# Designing a minibinder for a DUF4488 domain-containing protein from Niabella

Target sequence: MKKYPFLVLLFAGLLYFKRATSQGKTTAQFWGVWELKERKMRGQPAFTPVRPGQYKLFTNDGSMQLFQVTDKGTFITSYGTYRLLSDSTFEESFTKSVYFSNPKPGITGFRFLTPEKMNSRFGEPGAYNEEIWVRIPYAGDAK

Starting binder sequence: DDDDDDDDDDEALAAEIVAQFKEMAEESGNEPSEEAIANLISFLSDIVGLDKDEIKQLVDEAIAEFFDAD

This is the structural model for those sequences.
């Protein structure tokens, strides 16, 4: 058997693997502003609606923010960066947060139920906290 | 002529912020620092009309639930 056919297959396999891994991930579906609509705390049987006004921004440069809209104003409650780890997980790295002083990177599971609706989850297997986020539409898409 | 709609919204907002605090504390796996707790109470005091003692109670209950659940 010729060595060149085997070497070509091995080399092509390495190129295919690099291409597949680099092309299997994109943050584009995250970009925009999302509003938290529902939460299911661990141990509860169902999602319940949340008070409107909490938003999450994902940008194309890998930045993210949480912010709260109130009648007293709009406040950034956390900010930092995000990156994809897999088809179903992303990492959040907080620079600053009102919720804790020395934030550590967190890993969030995600699933897009539609392009405008995301289920996220975090915590321990069998005891996840889960959220439903809905994308705020771009005004240019209104009829 | 006021009904309690504004007080109910303040309670709902405080409950939402406290729920987010609890989720993030659970994710980190660390006991919240005294500084983080004070910052959260200060933030809530700026945005809701609830009494400071009510806010402290909500935050203390969230912390207790986190550590009791373990």
């Amino acid at each position: 058997m010729k060595k060149y056919p085997f070497l070509v297959l091995l080399f092509a396999g390495l190129l295919y693997f690099k291409r597949a891994t680099s092309q299997g991930k994109t943050t584009a579906q995250f970009w925009g502003v999302w509003e938290l609509k529902e939460r299911k705390m661990r141990g509860q049987p169902a999602f319940t609606p949340v008070r409107p006004g909490q938003y999450k921004l994902f940008t194309n440069d890998g930045s993210m923010q949480l912010f709260q809209v109130t009648d007293k104003g709009t406040f950034i409650t956390s900010y930092g960066t995000y990156r994809l780890l897999s088809d179903s997980t992303f990492e959040e790295s907080f620079t600053k947060s009102v919720y804790f002083s020395n934030p550590k990177p967190g890993i969030t599971g995600f699933r897009f139920l539609t392009p405008e609706k995301m289920n996220s989850r975090f915590g321990e297997p069998g005891a996840y906290n889960e959220e439903i986020w809905v994308r705020i539409p771009y005004a240019g898409d209104a009829k | 002529d006021d009904d309690d709609d504004d007080d109910d919204d303040d309670e709902a907002l405080a409950a939402e912020i406290v729920a987010q605090f609890k989720e993030m504390a659970e994710e980190s796996g660390n006991e919240p620092s005294e500084e983080a707790i004070a910052n959260l109470i200060s933030f809530l005091s700026d945005i809701v009309g609830l009494d400071k003692d009510e806010i402290k109670q909500l935050v203390d209950e969230a912390i207790a639930e986190f550590f009791d659940a373990d």

All structures and effects came from comparing computed models of the complex, not from measurements.

## L13Y, E16D, E23Q and N30S

These replacements were predicted to greatly destabilize the complex. In the starting binder, L13 had rested against target R51, Q68 and T70, while E16 and E23 formed salt bridges with target R39. The variant could not be placed reliably, so the damage could not be traced to any one replacement.

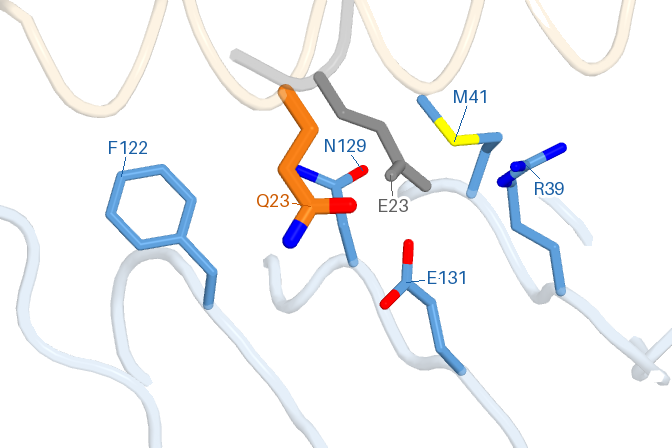
Binder E23Q is shown with the old side chain in gray, the new one in orange, and target R39, M41, F122, N129 and E131 in blue. The close-ups each come from a single predicted structure, whose polar contacts are dashed; the discussion ignores those that don't recur across predictions.

## L13A and F43Y

This pair was expected to reduce affinity sharply, and no dependable binding geometry emerged. Alanine removed most of the binder's L13 side chain, while tyrosine added a hydroxyl where F43 had met target F75, T77 and V98. Either lost packing or a poorly accommodated polar group could have been responsible.

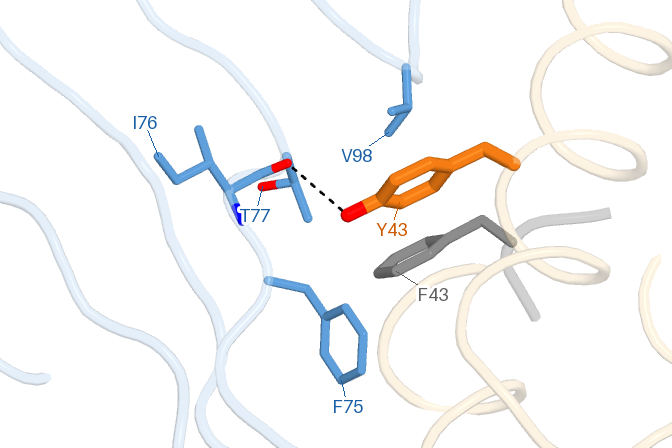
Binder F43Y is shown beside target F75, I76, T77 and V98.

## A12F, L13I, E23Q and E26D

A large destabilization was predicted for this variant, whose placement was uncertain. Binder A12 and L13 had both touched target R51, where a bulky ring and a differently branched chain may have fitted poorly. Shortening binder E26 also put its hydrogen bond to target N129 at risk.

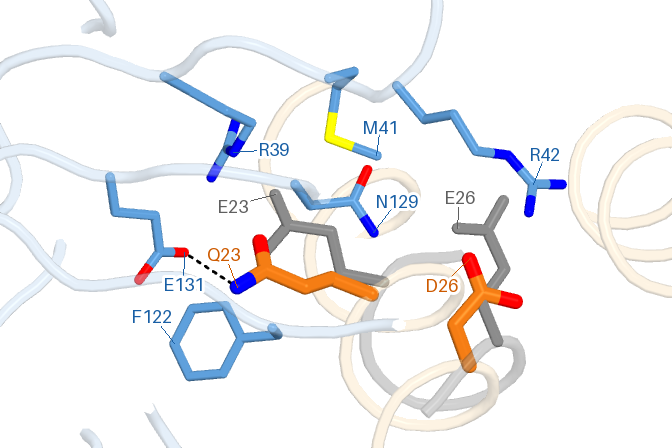
Binder E23Q and E26D appear with target R39, R42, F122 and N129.

## M24L and N30Q

Together, these replacements were predicted to greatly stabilize the complex. In the binder's loop, N30 had only grazed target K104. Glutamine, longer by a methylene, lay against target F100, P103 and K104 and hydrogen-bonded to the backbone of N102 and K104, plausibly anchoring loop to loop.

In the first helix, binder L24 kept methionine's contacts with target F94 and F100 but not Y99. Nearby, binder Q20 exchanged its hydrogen bond to target R39 for bonds to Q68 and Y99. The contributions of the replacements could not be separated, and both were carried forward in the running best.

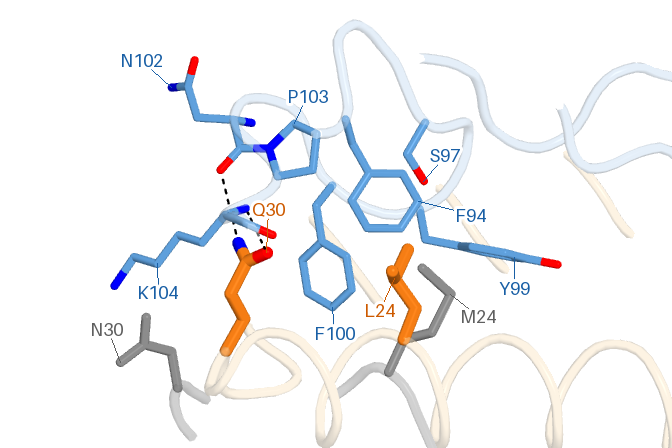
Binder M24L and N30Q appear with target F94, F100, N102, P103 and K104.

## E23D and F43H

Affinity was expected to fall relative to the running best. Binder D23 preserved the salt bridge to target R39. In the second helix, H43 gained a hydrogen bond to target Q68 but lacked phenylalanine's contacts with F75 and V98, suggesting that a polar bond was a poor exchange for hydrophobic packing.

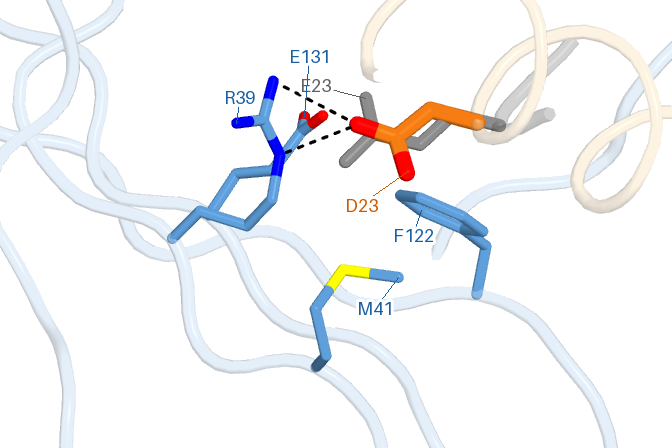
Binder E23D is shown near target R39, M41, F122 and E131.

## L13V and L24R

The prediction for this pair was a much less stable complex, with no trustworthy arrangement of the partners. Valine shortened binder residue 13, and arginine brought a charge to where L24 had met target F94 and F100. Burying a charge without a counter-charge is generally costly.

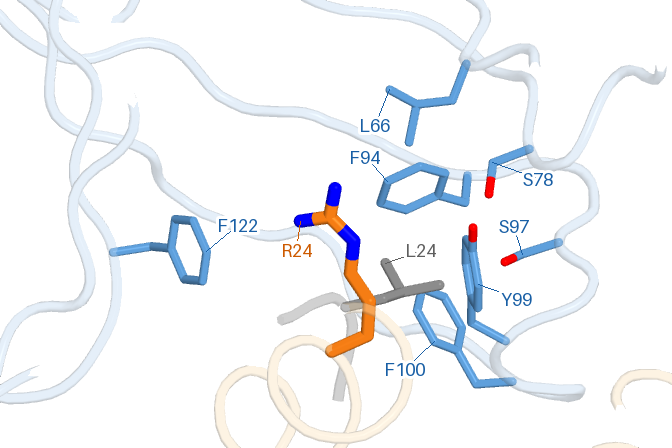
Binder L24R is shown among target L66, F94, Y99, F100 and F122.

## L13R and I17G

These replacements were expected to reduce affinity. Binder R13 formed a salt bridge with target D71, but gave up leucine's packing against Q68 and T70 and sat near the like-charged R51. Glycine removed nearly all of binder I17's contact with target Q68 and Y99, and may also have loosened the helix.

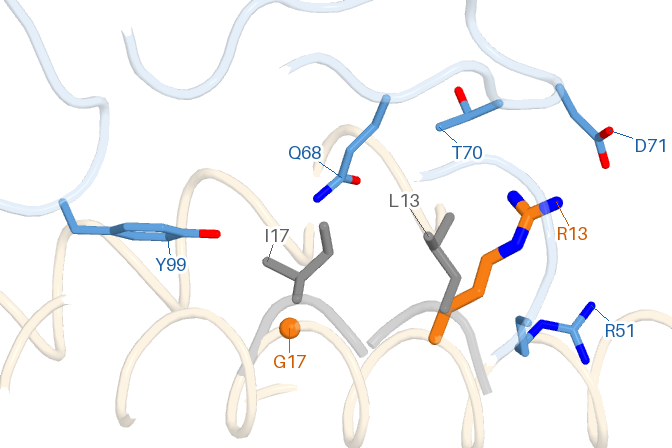
Binder L13R and I17G appear with target R51, Q68, T70, D71 and Y99.

## L13Q and Q30L

This variant was predicted to destabilize the complex substantially. Binder Q13 still touched target R51, but no longer Q68 or T70. Binder L30 retained the packing against the target loop, yet its hydrocarbon side chain could not hydrogen-bond to the backbone of N102 and K104. Both losses may have mattered.

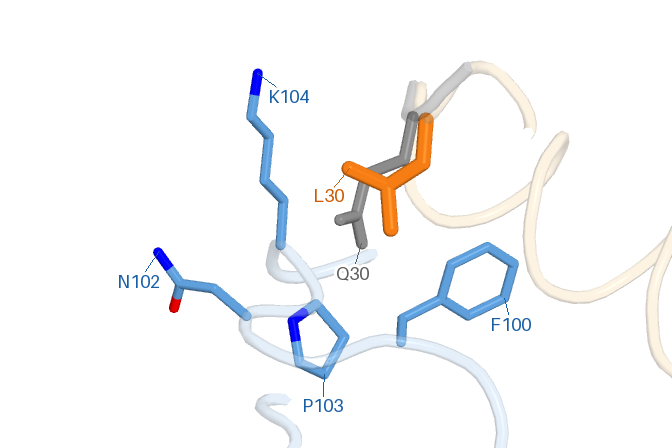
Binder Q30L is shown beside target F100, N102, P103 and K104.

## L24K and S28D

A steep drop in affinity was expected from this pair. Binder K24 touched target Y99 and F100 but lost leucine's contact with F94, while residue 28 shifted from target K104 to F100. Both new charges thus lay against an aromatic surface, which probably compensated poorly for the water they displaced.

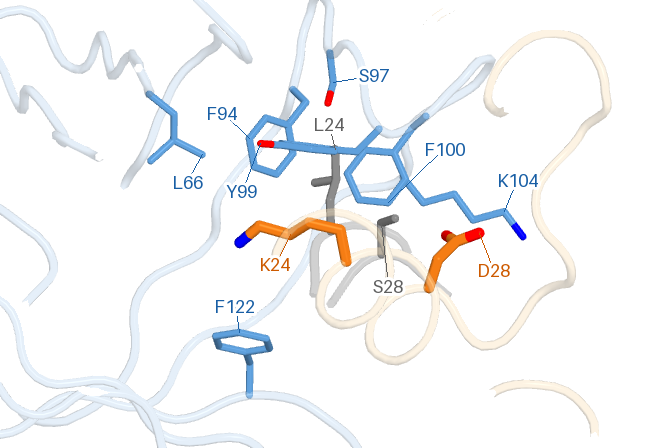
Binder L24K and S28D appear with target F94, Y99, F100 and K104.

## Q20H and E26W

These replacements were predicted to destabilize the complex severely. Binder H20 hydrogen-bonded to target Q54 and Y99, whereas glutamine had bonded to Q68 and Y99. Binder W26 stayed against target R42 without glutamate's salt bridge or its hydrogen bond to N129. Binder L24 also lost target F94, hinting that the new rings disturbed neighboring packing.

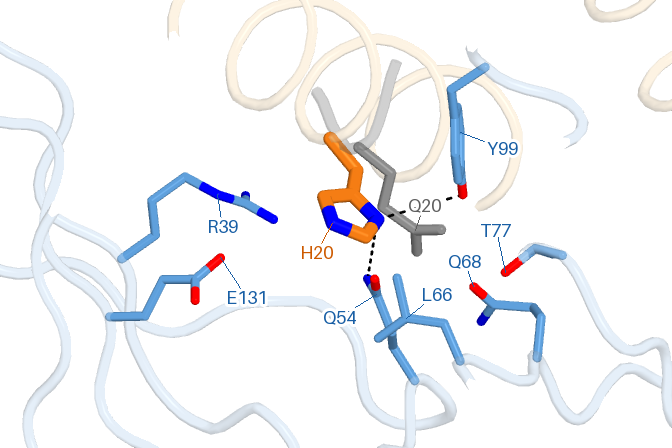
Binder Q20H is shown among target Q54, Q68, T77 and Y99.

## E16I, L24F, E27V and Q30N

This combination was expected to reduce affinity greatly, and its binding mode was unresolved. It removed the groups through which binder E16 had bonded to target R39 and Q54, and binder E27 to target T108. It also enlarged residue 24 and shortened residue 30, leaving several possible causes.

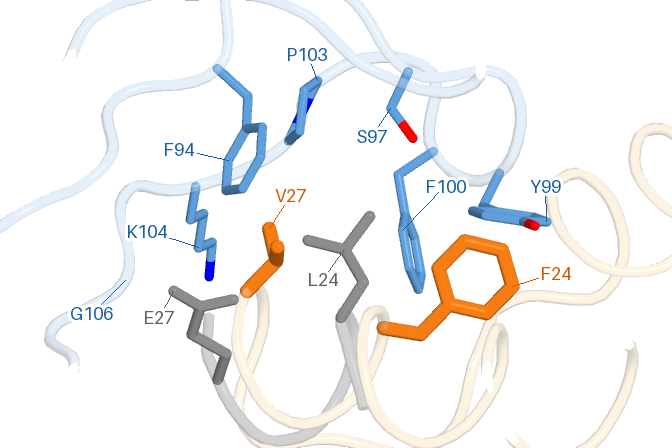
Binder E27V and L24F appear near target F94, Y99, F100 and G106, with the variant superimposed on the earlier design's pose.

## E27V and N39D

The complex was predicted to be far less stable with this pair, and no reliable pose was found. Binder E27 had touched target G106 and F122 and hydrogen-bonded to T108, a bond valine cannot make. Binder N39 had bonded to the backbone of target Y99; if it served as the donor, aspartate could not have substituted.

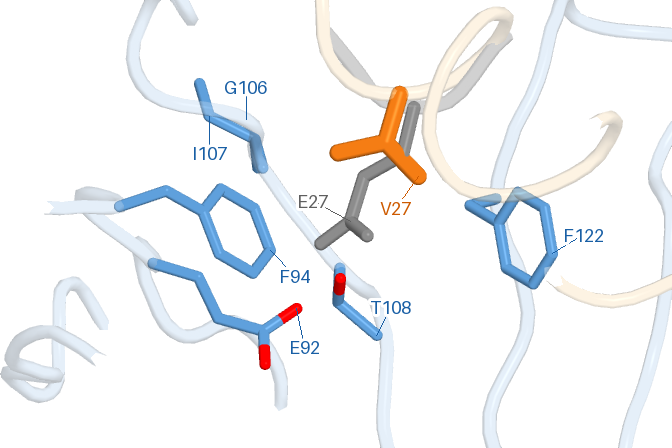
Binder E27V is shown near target E92, G106, T108 and F122.

## L13F and A36I

These replacements were expected to reduce affinity markedly. Both added bulk to the binder, at residue 13 beside target R51, Q68 and T70, and at residue 36 beside target F100. Crowding was a reasonable explanation, although the modelled placement was too uncertain to confirm it.

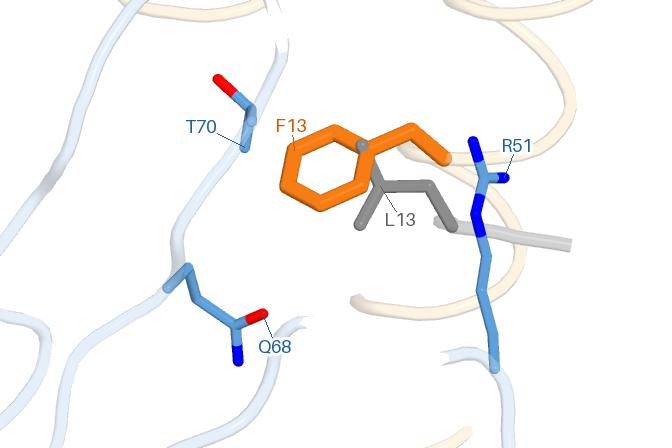
Binder L13F is shown beside target R51, Q68 and T70.

## E26K and E35Y

Strong destabilization was predicted for this variant, which had no convincing position on the target. Lysine reversed the charge of binder E26, formerly paired with target R42, and may have introduced repulsion. Tyrosine may also have disrupted the hydrogen bond between binder E35 and target S101.

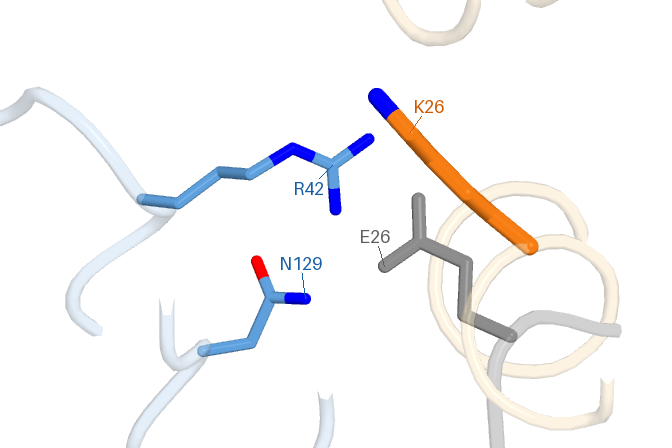
Binder E26K appears with target R42 and N129, with the variant superimposed on the earlier design's pose.

## E27A and E31K

This pair was expected to cause a large loss of affinity. Binder A27 kept contact with target F122 but lost G106 and the hydrogen bond to T108. Removing a negative charge near target E92 apparently did not compensate. Binder E31 had scarcely reached target F100 and K31 made no consistent contact, so the clearer losses lay at residue 27.

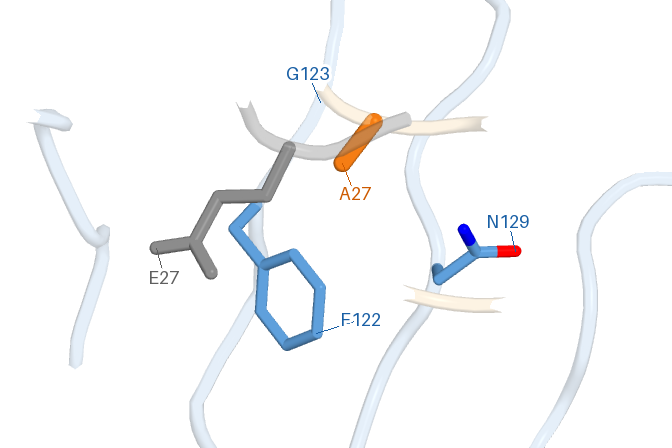
Binder E27A appears with target F122, G123 and N129, with the old binder superimposed on the new pose.

## D9Y, L13K, E26L and A36T

These replacements were predicted to destabilize the complex greatly, leaving its geometry in doubt. They removed the binder's salt bridges from D9 to target R51 and from E26 to target R42. Lysine at 13 may also have repelled target R51, and threonine at 36 may have crowded target F100.

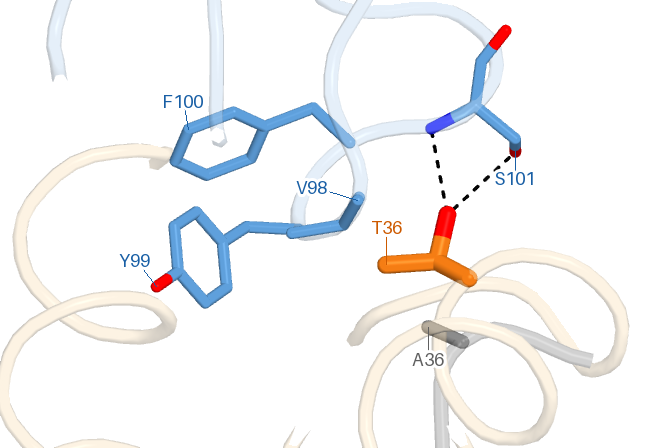
Binder A36T is shown beside target V98, Y99, F100 and S101.

## A25V and E26V

This pair was expected to enhance affinity. Binder V25 kept alanine's contact with target F100 while offering more nonpolar surface. V26 gave up glutamate's bonds to target R42 and N129 and settled against F122, while the backbone of binder F66 gained a hydrogen bond to target R42. These gains may have outweighed the lost salt bridge. Both replacements joined the running best.

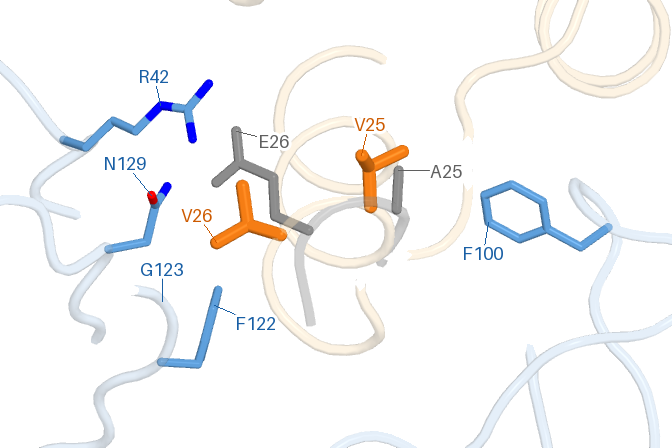
Binder E26V and A25V appear with target R42, F100, F122 and N129.

## D5A, E23S, S28T and D46K

These replacements were predicted to stabilize the complex. Binder S23 retained only glutamate's contact with target F122, losing the salt bridge to R39 but also a likely repulsion from E131. Binder T28, with its added methyl group, reached target P105 as well as K104.

Before and after, binder residue 5 made no lasting contact and residue 46 only brushed target K72, so contacts did not explain any contribution from them. All four replacements were kept, with none individually shown to be responsible.

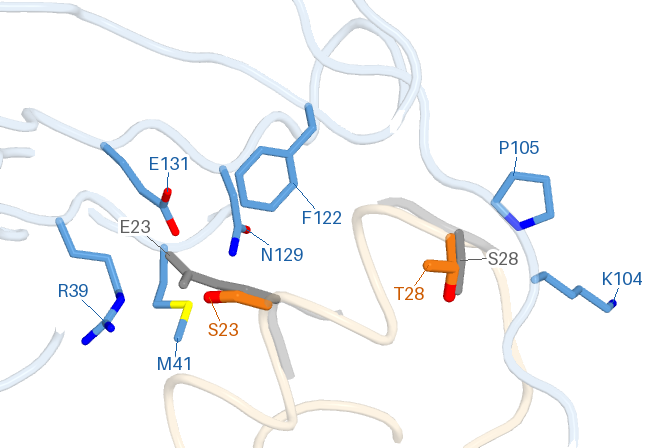
Binder E23S and S28T appear with target R39, K104, P105, F122 and E131.

## The design with D5A, E23S, M24L, A25V, E26V, S28T, N30Q and D46K

This last variant was the best overall, with a confidently modelled interface and a predicted affinity far above that of the starting binder.

Final binder sequence: DDDDADDDDDEALAAEIVAQFKSLVVETGQEPSEEAIANLISFLSKIVGLDKDEIKQLVDEAIAEFFDAD

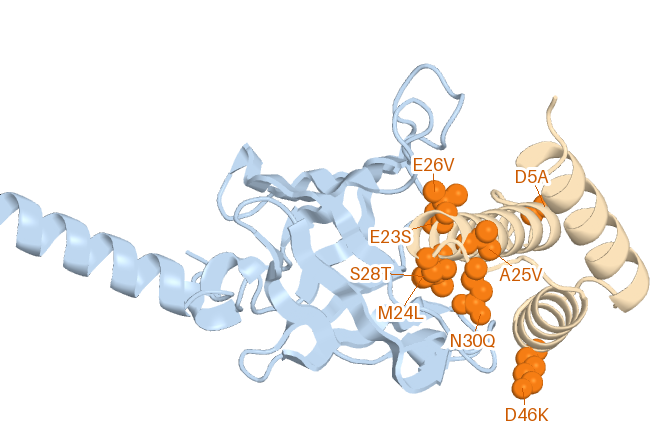
The whole final complex is shown with the target in pale blue, the binder in pale orange, and side chains that differ from the start as orange spheres.

## What the target wants from a binder

The predictions favored nonpolar side chains over the target's aromatic patch of F94, Y99 and F100, supplied by binder I17, F21, L24, V25, L40 and a small A36. Binder F43 and I47 covered target F75, and V26 met target F122. Leucine appeared to suit position 13, since every variant replacing it fared worse, though always alongside other replacements.

Around this core, the favored designs used polar groups with suitable reach. Binder Q30 and N39 bonded to the target's loop backbone, and Q20 to target Q54, T77 and Y99. Binder D9 and E16 paired with target R51 and R39, while E27 and E35 bonded to target T108 and S101. Salt bridges at binder positions 23 and 26 were dispensable, given the final serine and valine.

The predictions disfavored variants that put a positive charge at binder position 24, made the ring at 43 more polar, enlarged 36, or removed hydrogen-bonding groups at 27 or 30. Because no replacement was tested alone, each of these preferences remained an inference from combinations.